Student: The target is the KH-like domain of the GTPase Der from Mesoplasma florum: KKIKTSVFNEVLNKAQLINPAPNFNGGRLKIYYGAQVEAYLPTFVLFVNNPDYVHFSYKRFLENQIRLQFGFEGVPMSIIFRERK

The starting nanobody is: QVQLQESGGGLVQPGSSLRLSCAASGFAFSDYVMHWVRQAPGKGPEWVSSISDNGGEINYATSVKGRFSISRDNPSKTLYLQMNSLRPEDSAVYYCAALKFYLEDNKVLVTFYRGQGTQVTVSS

Computed backbone of the complex, before any changes:
């Protein structure tokens, strides 16, 4: 299943408005851009200000939002956070 | 010269354990998501497990969850797969693969490396 990048980013932006990321490890996570990539399992790469700001509970929230909007129920998925330089 | 070298395979009986290693060189190992993928004769590749670049996210295929454990040691540039309670259906060539994703002009690009594999045979 392949999700259009524009639709995925709309979901990411809405998720951040509904539940802003907490302050963690000295900063607040900001997600600039995301996309589904070709990989061995459903994989989403999120480009962020600092991957060290990702709290585990916020990652779980994002995973739940992806499952709610796009499915993948019962399938392992990977969410990768990369620093946007 | 990029290199991924798997080792630790062998012929074992059902119920045995094996530990696979994958030694990496020639690239920034800590920037890469690592995977184990296996391929049995006459079948397509089957994803086994993944571990994120910092080790914080781990995923397993349903067929191996609870029996296999992936880990990585970034200082030594080494990926591991601990395989417990091995079954005949786990017999395959096991490959490690490295994927790095980056953003260029609003496109996500991938750098991909894969090793030559190590044979695991589980037979009574």
């Amino acid at each position: 299943k392949k999700i259009k990048t524009s639709v995925f980013n709309e979901v990411l932006n809405k998720a951040q408005l509904i539940n802003p990321a907490p302050n963690f490890n000295g900063g607040r996570l900001k997600i600039y851009y995301g996309a589904q990539v070709e990989a061995y399992l459903p994989t989403f790469v999120l480009f962020v200000n600092n991957p060290d700001y990702v709290h585990f509970s916020y990652k779980r929230f994002l995973e739940n939002q992806i499952r709610l909007q796009f499915g993948f129920e019962g399938v392992p998925m990977s969410i990768i956070f990369r620093e946007r330089k | 010269q990029v290199q991924l070298q798997e080792s630790g395979g062998g012929l074992v009986q059902p119920g045995s354990s094996l530990r696979l290693s994958c030694a990496a060189s020639g690239f920034a190992f800590s920037d890469y998501v690592m995977h184990w993928v296996r391929q049995a004769p006459g079948k397509g590749p089957e994803w086994v497990s993944s571990i994120s670049d910092n080790g914080g996210e781990i995923n397993y295929a349903t067929s191996v969850k609870g029996r296999f454990s992936i880990s990585r040691d970034n200082p030594s540039k080494t990926l591991y797969l601990q395989m417990n309670s091995l079954r005949p259906e786990d017999s395959a060539v096991y490959y490690c693969a490295a994927l790095k994703f980056y953003l260029e002009d609003n496109k996500v690009l991938v750098t991909f490396y894969r090793g030559q594999g190590t044979q695991v045979t589980v037979s009574s």

Tutor: All the structures and changes in binding discussed here are predicted, not measured.

Student: Numbering sequentially along each chain, what does F112K in the binder's CDR3 do?

Tutor: It is predicted to bind far better and becomes the current lead. F112 rests against target Y40, whereas lysine only grazes that ring. A charged side chain may suit a partly exposed position, but the contacts alone don't explain so large a gain.

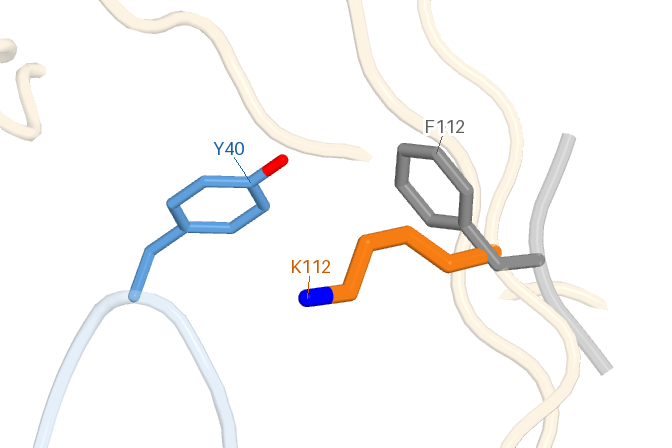
F112K beside target Y40, with the old side chain gray, the new one orange and the target's residues blue. The close-ups each come from a single predicted structure, whose polar contacts are dashed; a bond that most other predictions lack is treated as absent in the text.

Student: What about S50Y in CDR2?

Tutor: That variant ranks lower, so serine stays. S50 lies at the edge of target L41. Tyrosine makes only glancing contact with target S78 and I80, and binder N59 loses its packing against L41. The ring seems to disturb a neighbour for little return.

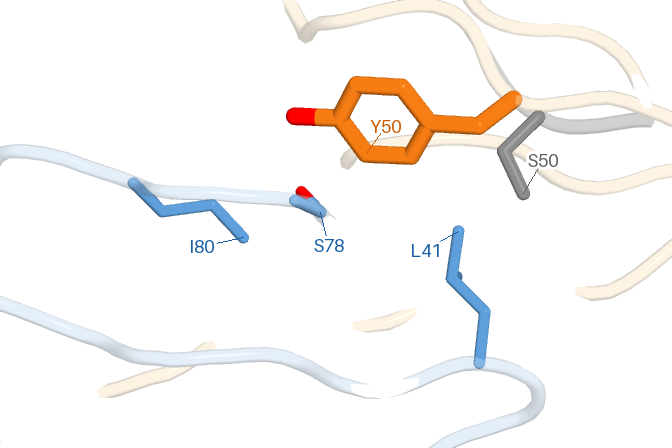
S50Y with target L41, S78 and I80.

Student: And N59W in CDR2 together with F101A in CDR3?

Tutor: The pair is predicted to bind worse. Tryptophan keeps target L41, trades P76 for S78 and hydrogen-bonds to the M77 backbone. F101 covers target V37, T43, V45 and I80, a largely hydrophobic patch, of which alanine reaches only V45. Uncovering that patch is a plausible cost, though the two effects can't be separated.

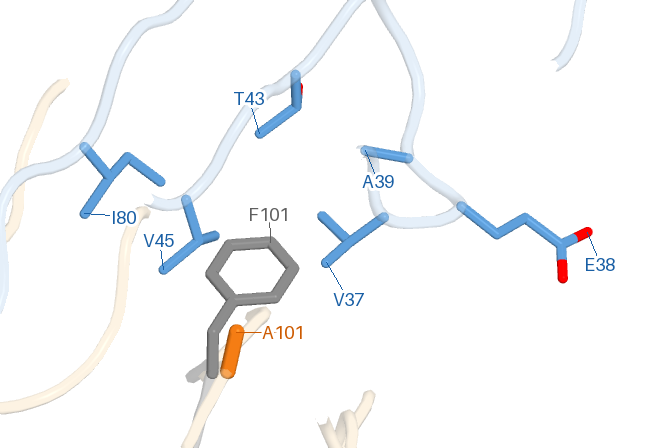
F101A with target V37, T43, V45 and I80.

Student: How does F101L fare alongside its CDR3 neighbour Y102M?

Tutor: It ranks far lower. In the current lead, F101 sits on that patch while Y102 just brushes target F47. The variant can't be placed reliably on the target, so there are no new contacts to interpret, and neither substitution can be singled out.

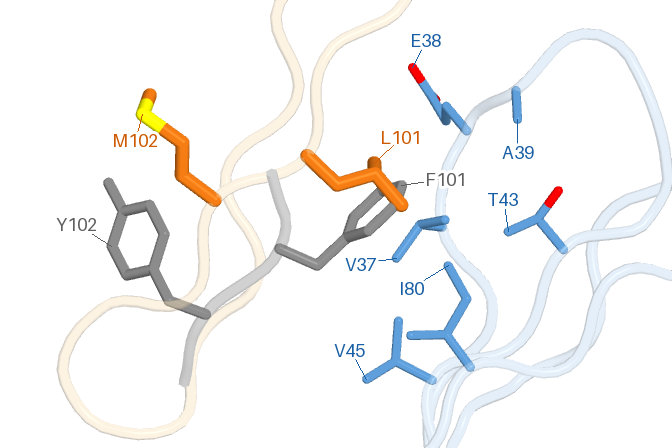
F101L and Y102M with target V37, T43, V45 and I80.

Student: What happens with D53T in CDR2 plus V108L in CDR3?

Tutor: Binding is predicted to be worse. The neutral threonine gives up the salt bridge from D53 to target R82. Leucine at 108 still meets target V37 and F47 but no longer V45, and the backbone of binder N106 loses its hydrogen bond to target Y33. Either substitution could be responsible.

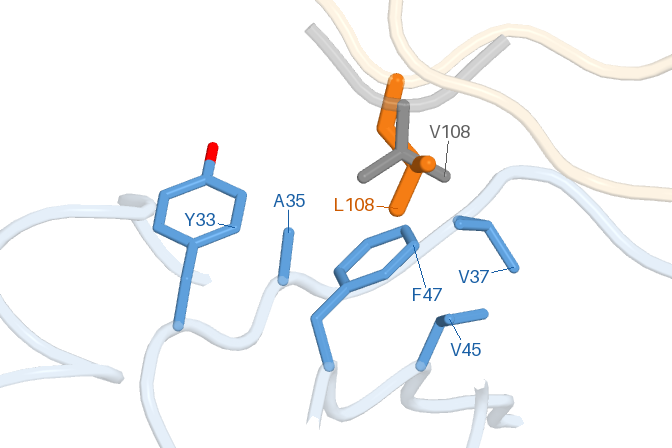
V108L with target Y33, V37, V45 and F47.

Student: What about F101I alone?

Tutor: This variant is predicted to bind far worse, and no dependable binding arrangement emerges. Isoleucine is hydrophobic too, but shorter and branched near the backbone. I infer that the patch around target V37, V45 and I80 needs a particular shape as well as a nonpolar partner.

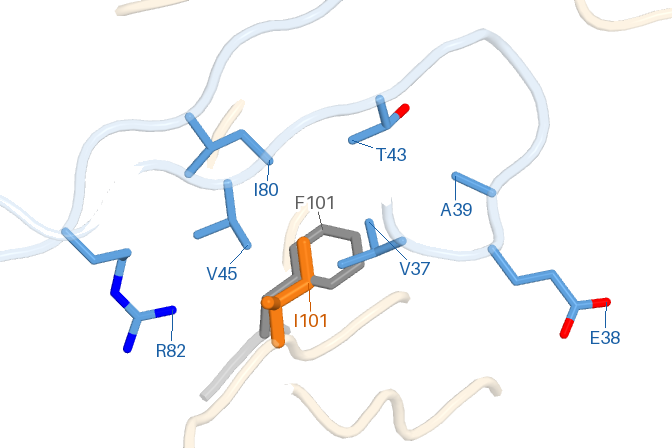
F101I with target V37, T43, V45 and I80.

Student: And E57T in CDR2?

Tutor: It ranks about the same, and glutamate is kept. The salt bridge to target K59, on a helix, becomes a hydrogen bond, with packing preserved. Elsewhere, binder V33 gains contact with target I80 as F101 loses it. A neutral polar partner appears to be enough for K59.

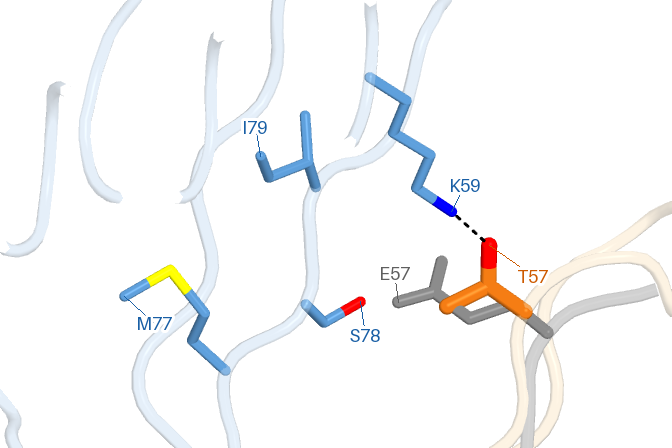
E57T with target K59, M77, S78 and I79.

Student: What does L99Y in CDR3 do?

Tutor: It is predicted to bind worse. Leucine lies against both A39 and Y40 in a target loop, while tyrosine keeps only Y40. Binder E57 gains a hydrogen bond to the backbone of target I79, but leucine's fit against the loop seems to matter more.

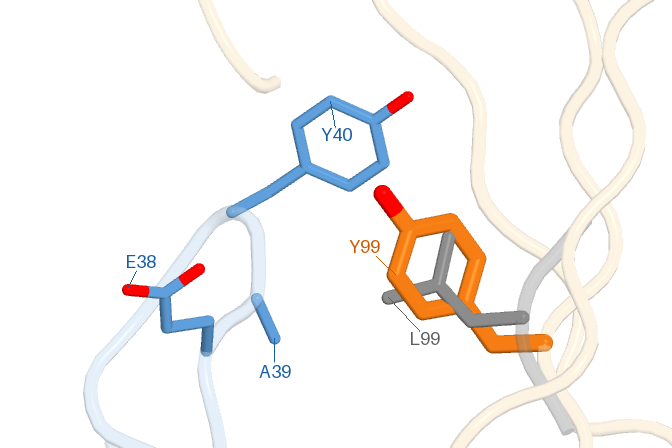
L99Y with target E38, A39 and Y40.

Student: And H35Y in CDR1?

Tutor: This one ranks higher and joins F112K in the current lead. Histidine contacts target Y40, and the longer tyrosine reaches L41 as well. Fuller coverage of that loop may explain the gain, although other contacts shift too. Binder E57 hydrogen-bonds to target S78 and the D31 backbone to target R82, while F101 loses target T43 and I80.

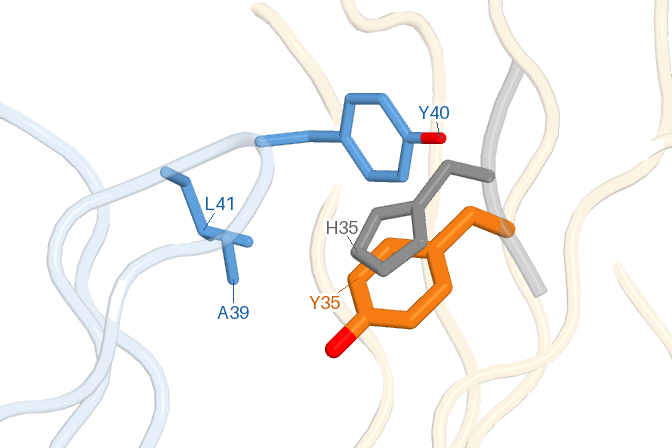
H35Y with target A39, Y40 and L41.

Student: How about V110Q in CDR3?

Tutor: Predicted binding is essentially unchanged, so valine remains. V110 has no lasting contact with the target, and glutamine adds a hydrogen bond to the backbone of target E38. Such a bond may do little more than replace one to water.

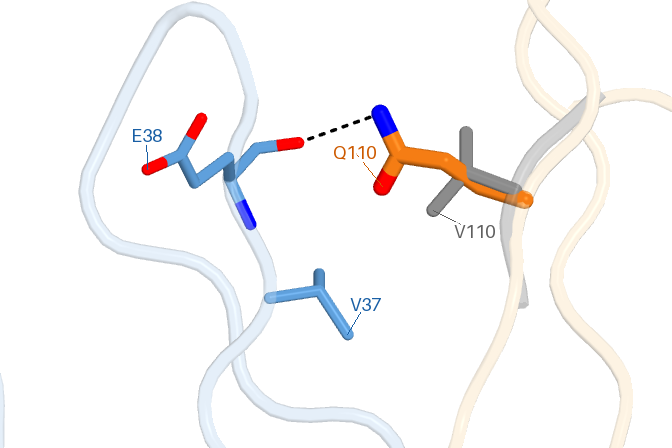
V110Q with target V37 and E38.

Student: What does S50Y do with Y35 in place?

Tutor: Again it ranks lower. Where serine only skims target L41, tyrosine now settles against L41 and S78 and hydrogen-bonds to S78. However, binder E57 loses its own bond to S78 and its packing against target K59. In both backgrounds, bulk at 50 appears to come at the expense of nearby CDR2 contacts.

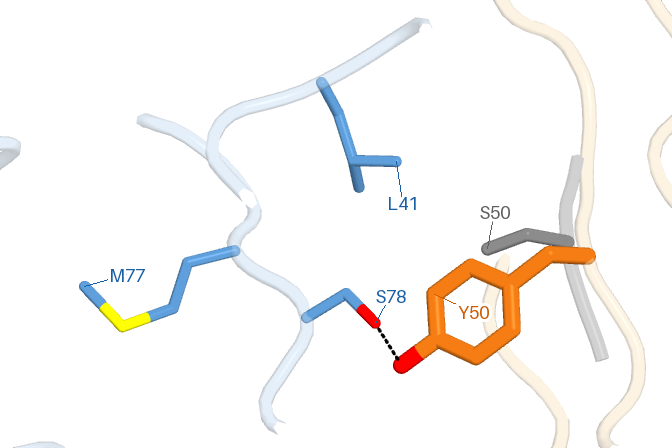
S50Y with target L41, M77 and S78.

Student: What about N59L in CDR2 with K100D in CDR3?

Tutor: Together they are predicted to bind better, and both enter the current lead. Position 59 shifts its packing from target L41 to S78. K100 holds a positive charge near the positive target R82, whereas aspartate forms a salt bridge with it. Binder F101 also regains target I80. The charge reversal is an appealing explanation, but no variant tests it alone.

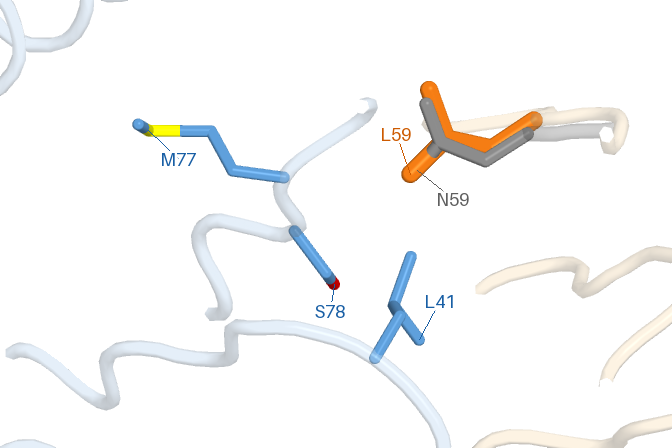
N59L with target L41, M77 and S78.

Student: And F101R?

Tutor: That ranks far lower, with no trustworthy placement on the target. Phenylalanine lies on target V37, V45 and I80, whose side chains offer nothing to balance a charge. Arginine would probably be costly to bury there, especially with target R82 nearby.

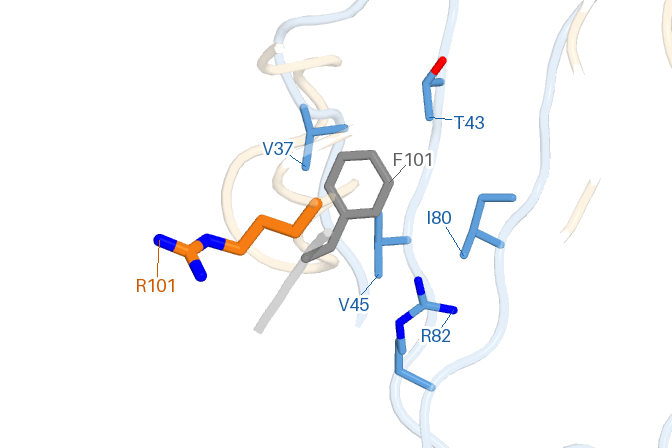
F101R laid onto the current lead's pose, with target V37, T43, V45, I80 and R82.

Student: What does E57R do?

Tutor: It is predicted to bind far worse. Glutamate pairs with target K59 and hydrogen-bonds to S78 and the I79 backbone. Arginine finds a salt bridge with target E63, but gives up those interactions and brings a positive charge close to K59. Since threonine is tolerated in an earlier lead, repulsion is a likelier cause than simply losing the acid.

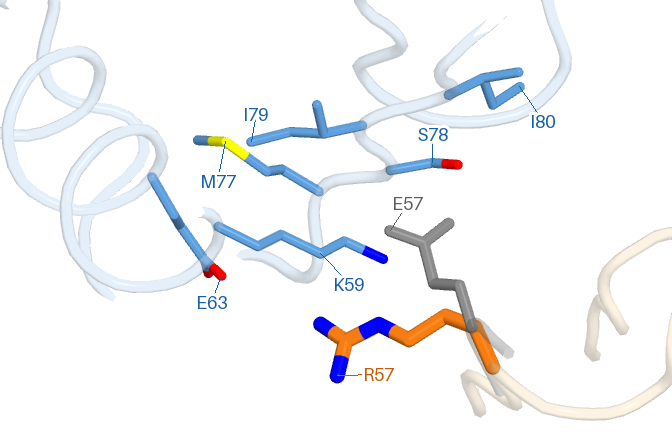
E57R with target K59, E63, S78 and I79.

Student: How do L103I and V108Y, both in CDR3, fare together?

Tutor: The variant ranks lower. Isoleucine keeps leucine's contacts with target Y33 and F47. Tyrosine at 108 leaves target V37, keeps F47 and spreads over T5, Y33, G34 and A35, bonding to the G34 backbone. Meanwhile, binder E57 loses packing against target K59 and S78 and its bond to I79. The pair may shift the binder, gaining in one region at another's expense.

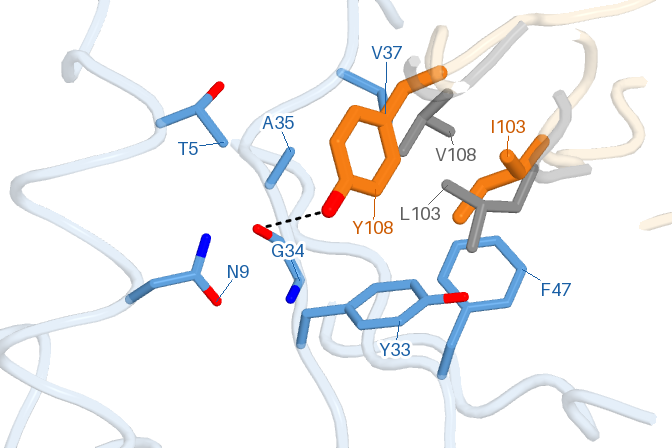
V108Y and L103I with target T5, Y33, G34, A35, V37 and F47.

Student: What about L59N with F101Y?

Tutor: This combination is predicted to bind worse. Tyrosine keeps the ring's contacts with target V37, V45 and I80 and adds a hydrogen bond to the E38 backbone. Asparagine at 59 only grazes target S78, where leucine packs, and binder E57 loses its hold on S78. The loosening in CDR2 could be the cost, so tyrosine's own effect remains open.

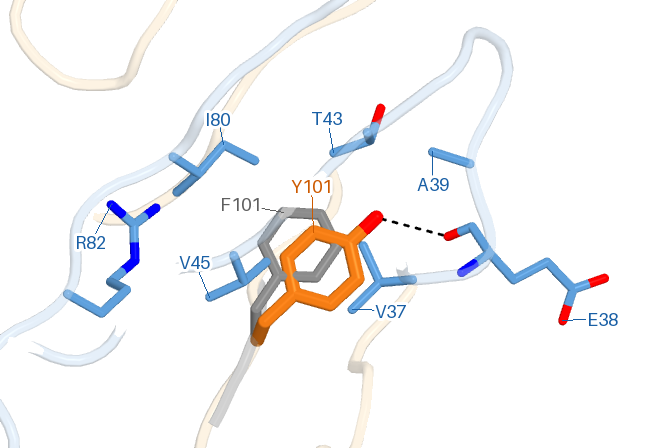
F101Y with target V37, E38, V45 and I80.

Student: And L99D?

Tutor: It ranks far lower. Leucine's packing against target A39 and Y40 dwindles to marginal contact. Binder K112 also comes off Y40, bonding instead to the backbone of target E38. A short, charged side chain probably pays to shed water here without replacing the nonpolar contact.

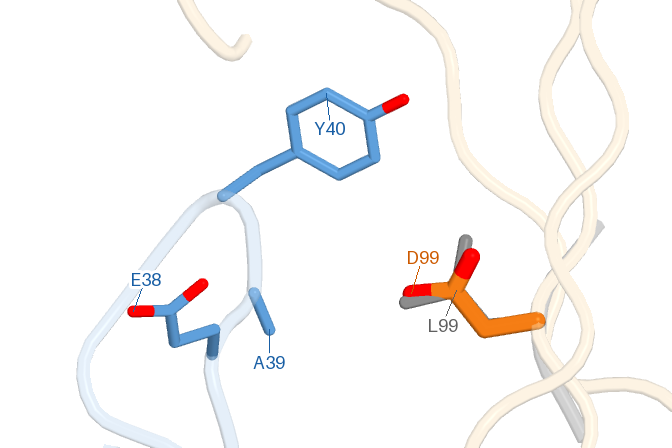
L99D with target E38, A39 and Y40.

Student: What does F101L do by itself?

Tutor: It is predicted to bind far worse. Leucine still touches target V37, V45 and I80, and its backbone hydrogen-bonds to R82. Yet binder D31 and D53 both lose their links to R82, and E57 loses its bond to target S78. The phenylalanine ring may help seat the binder so that these polar contacts can form.

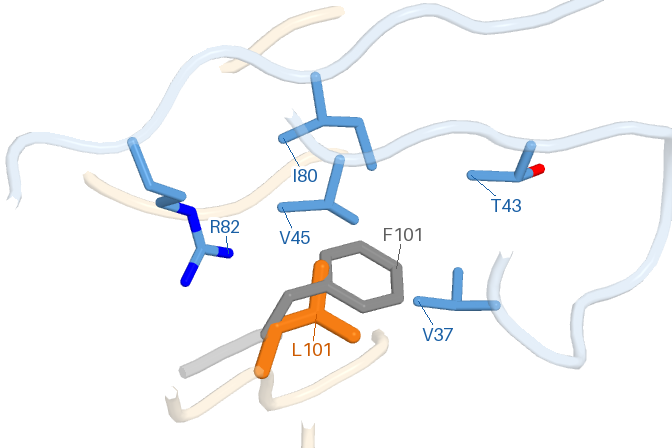
F101L with target V37, V45, I80 and R82.

Student: Which design ranks highest overall?

Tutor: The one carrying H35Y, N59L, K100D and F112K. It is predicted to bind far better than the start, with a confidently modelled interface: QVQLQESGGGLVQPGSSLRLSCAASGFAFSDYVMYWVRQAPGKGPEWVSSISDNGGEILYATSVKGRFSISRDNPSKTLYLQMNSLRPEDSAVYYCAALDFYLEDNKVLVTKYRGQGTQVTVSS

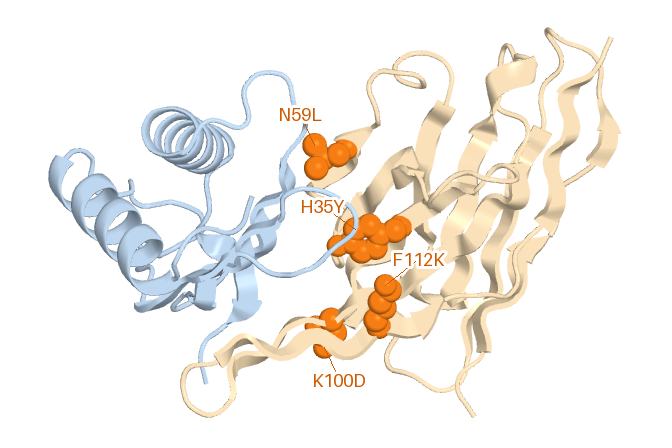
The whole final complex, with the target pale blue, the binder pale orange and the side chains of H35Y, N59L, K100D and F112K as orange spheres.

Student: So what does this target want from a binder?

Tutor: The predictions favor well-fitted nonpolar contacts flanked by matching charges. Binder F101 covers target V37, V45 and I80, with L103 and V108 extending the packing toward target Y33 and F47. The target's loop from A39 to L41 is met by binder Y35 and L99, helped by framework V37 and W47. Beside that loop, lysine is strongly preferred to phenylalanine at 112, for reasons the contacts leave unclear.

Target R82 pairs with binder D53 and D100, and target S78 with binder L59, though the support for these comes from paired substitutions. Target K59 accepts glutamate or threonine at 57.

The predictions argue against leucine, isoleucine or arginine at 101, aspartate or tyrosine at 99, arginine at 57 and tyrosine at 50. They favor added contacts that fit the existing interface, since an extra ring or hydrogen bond does not by itself improve predicted binding.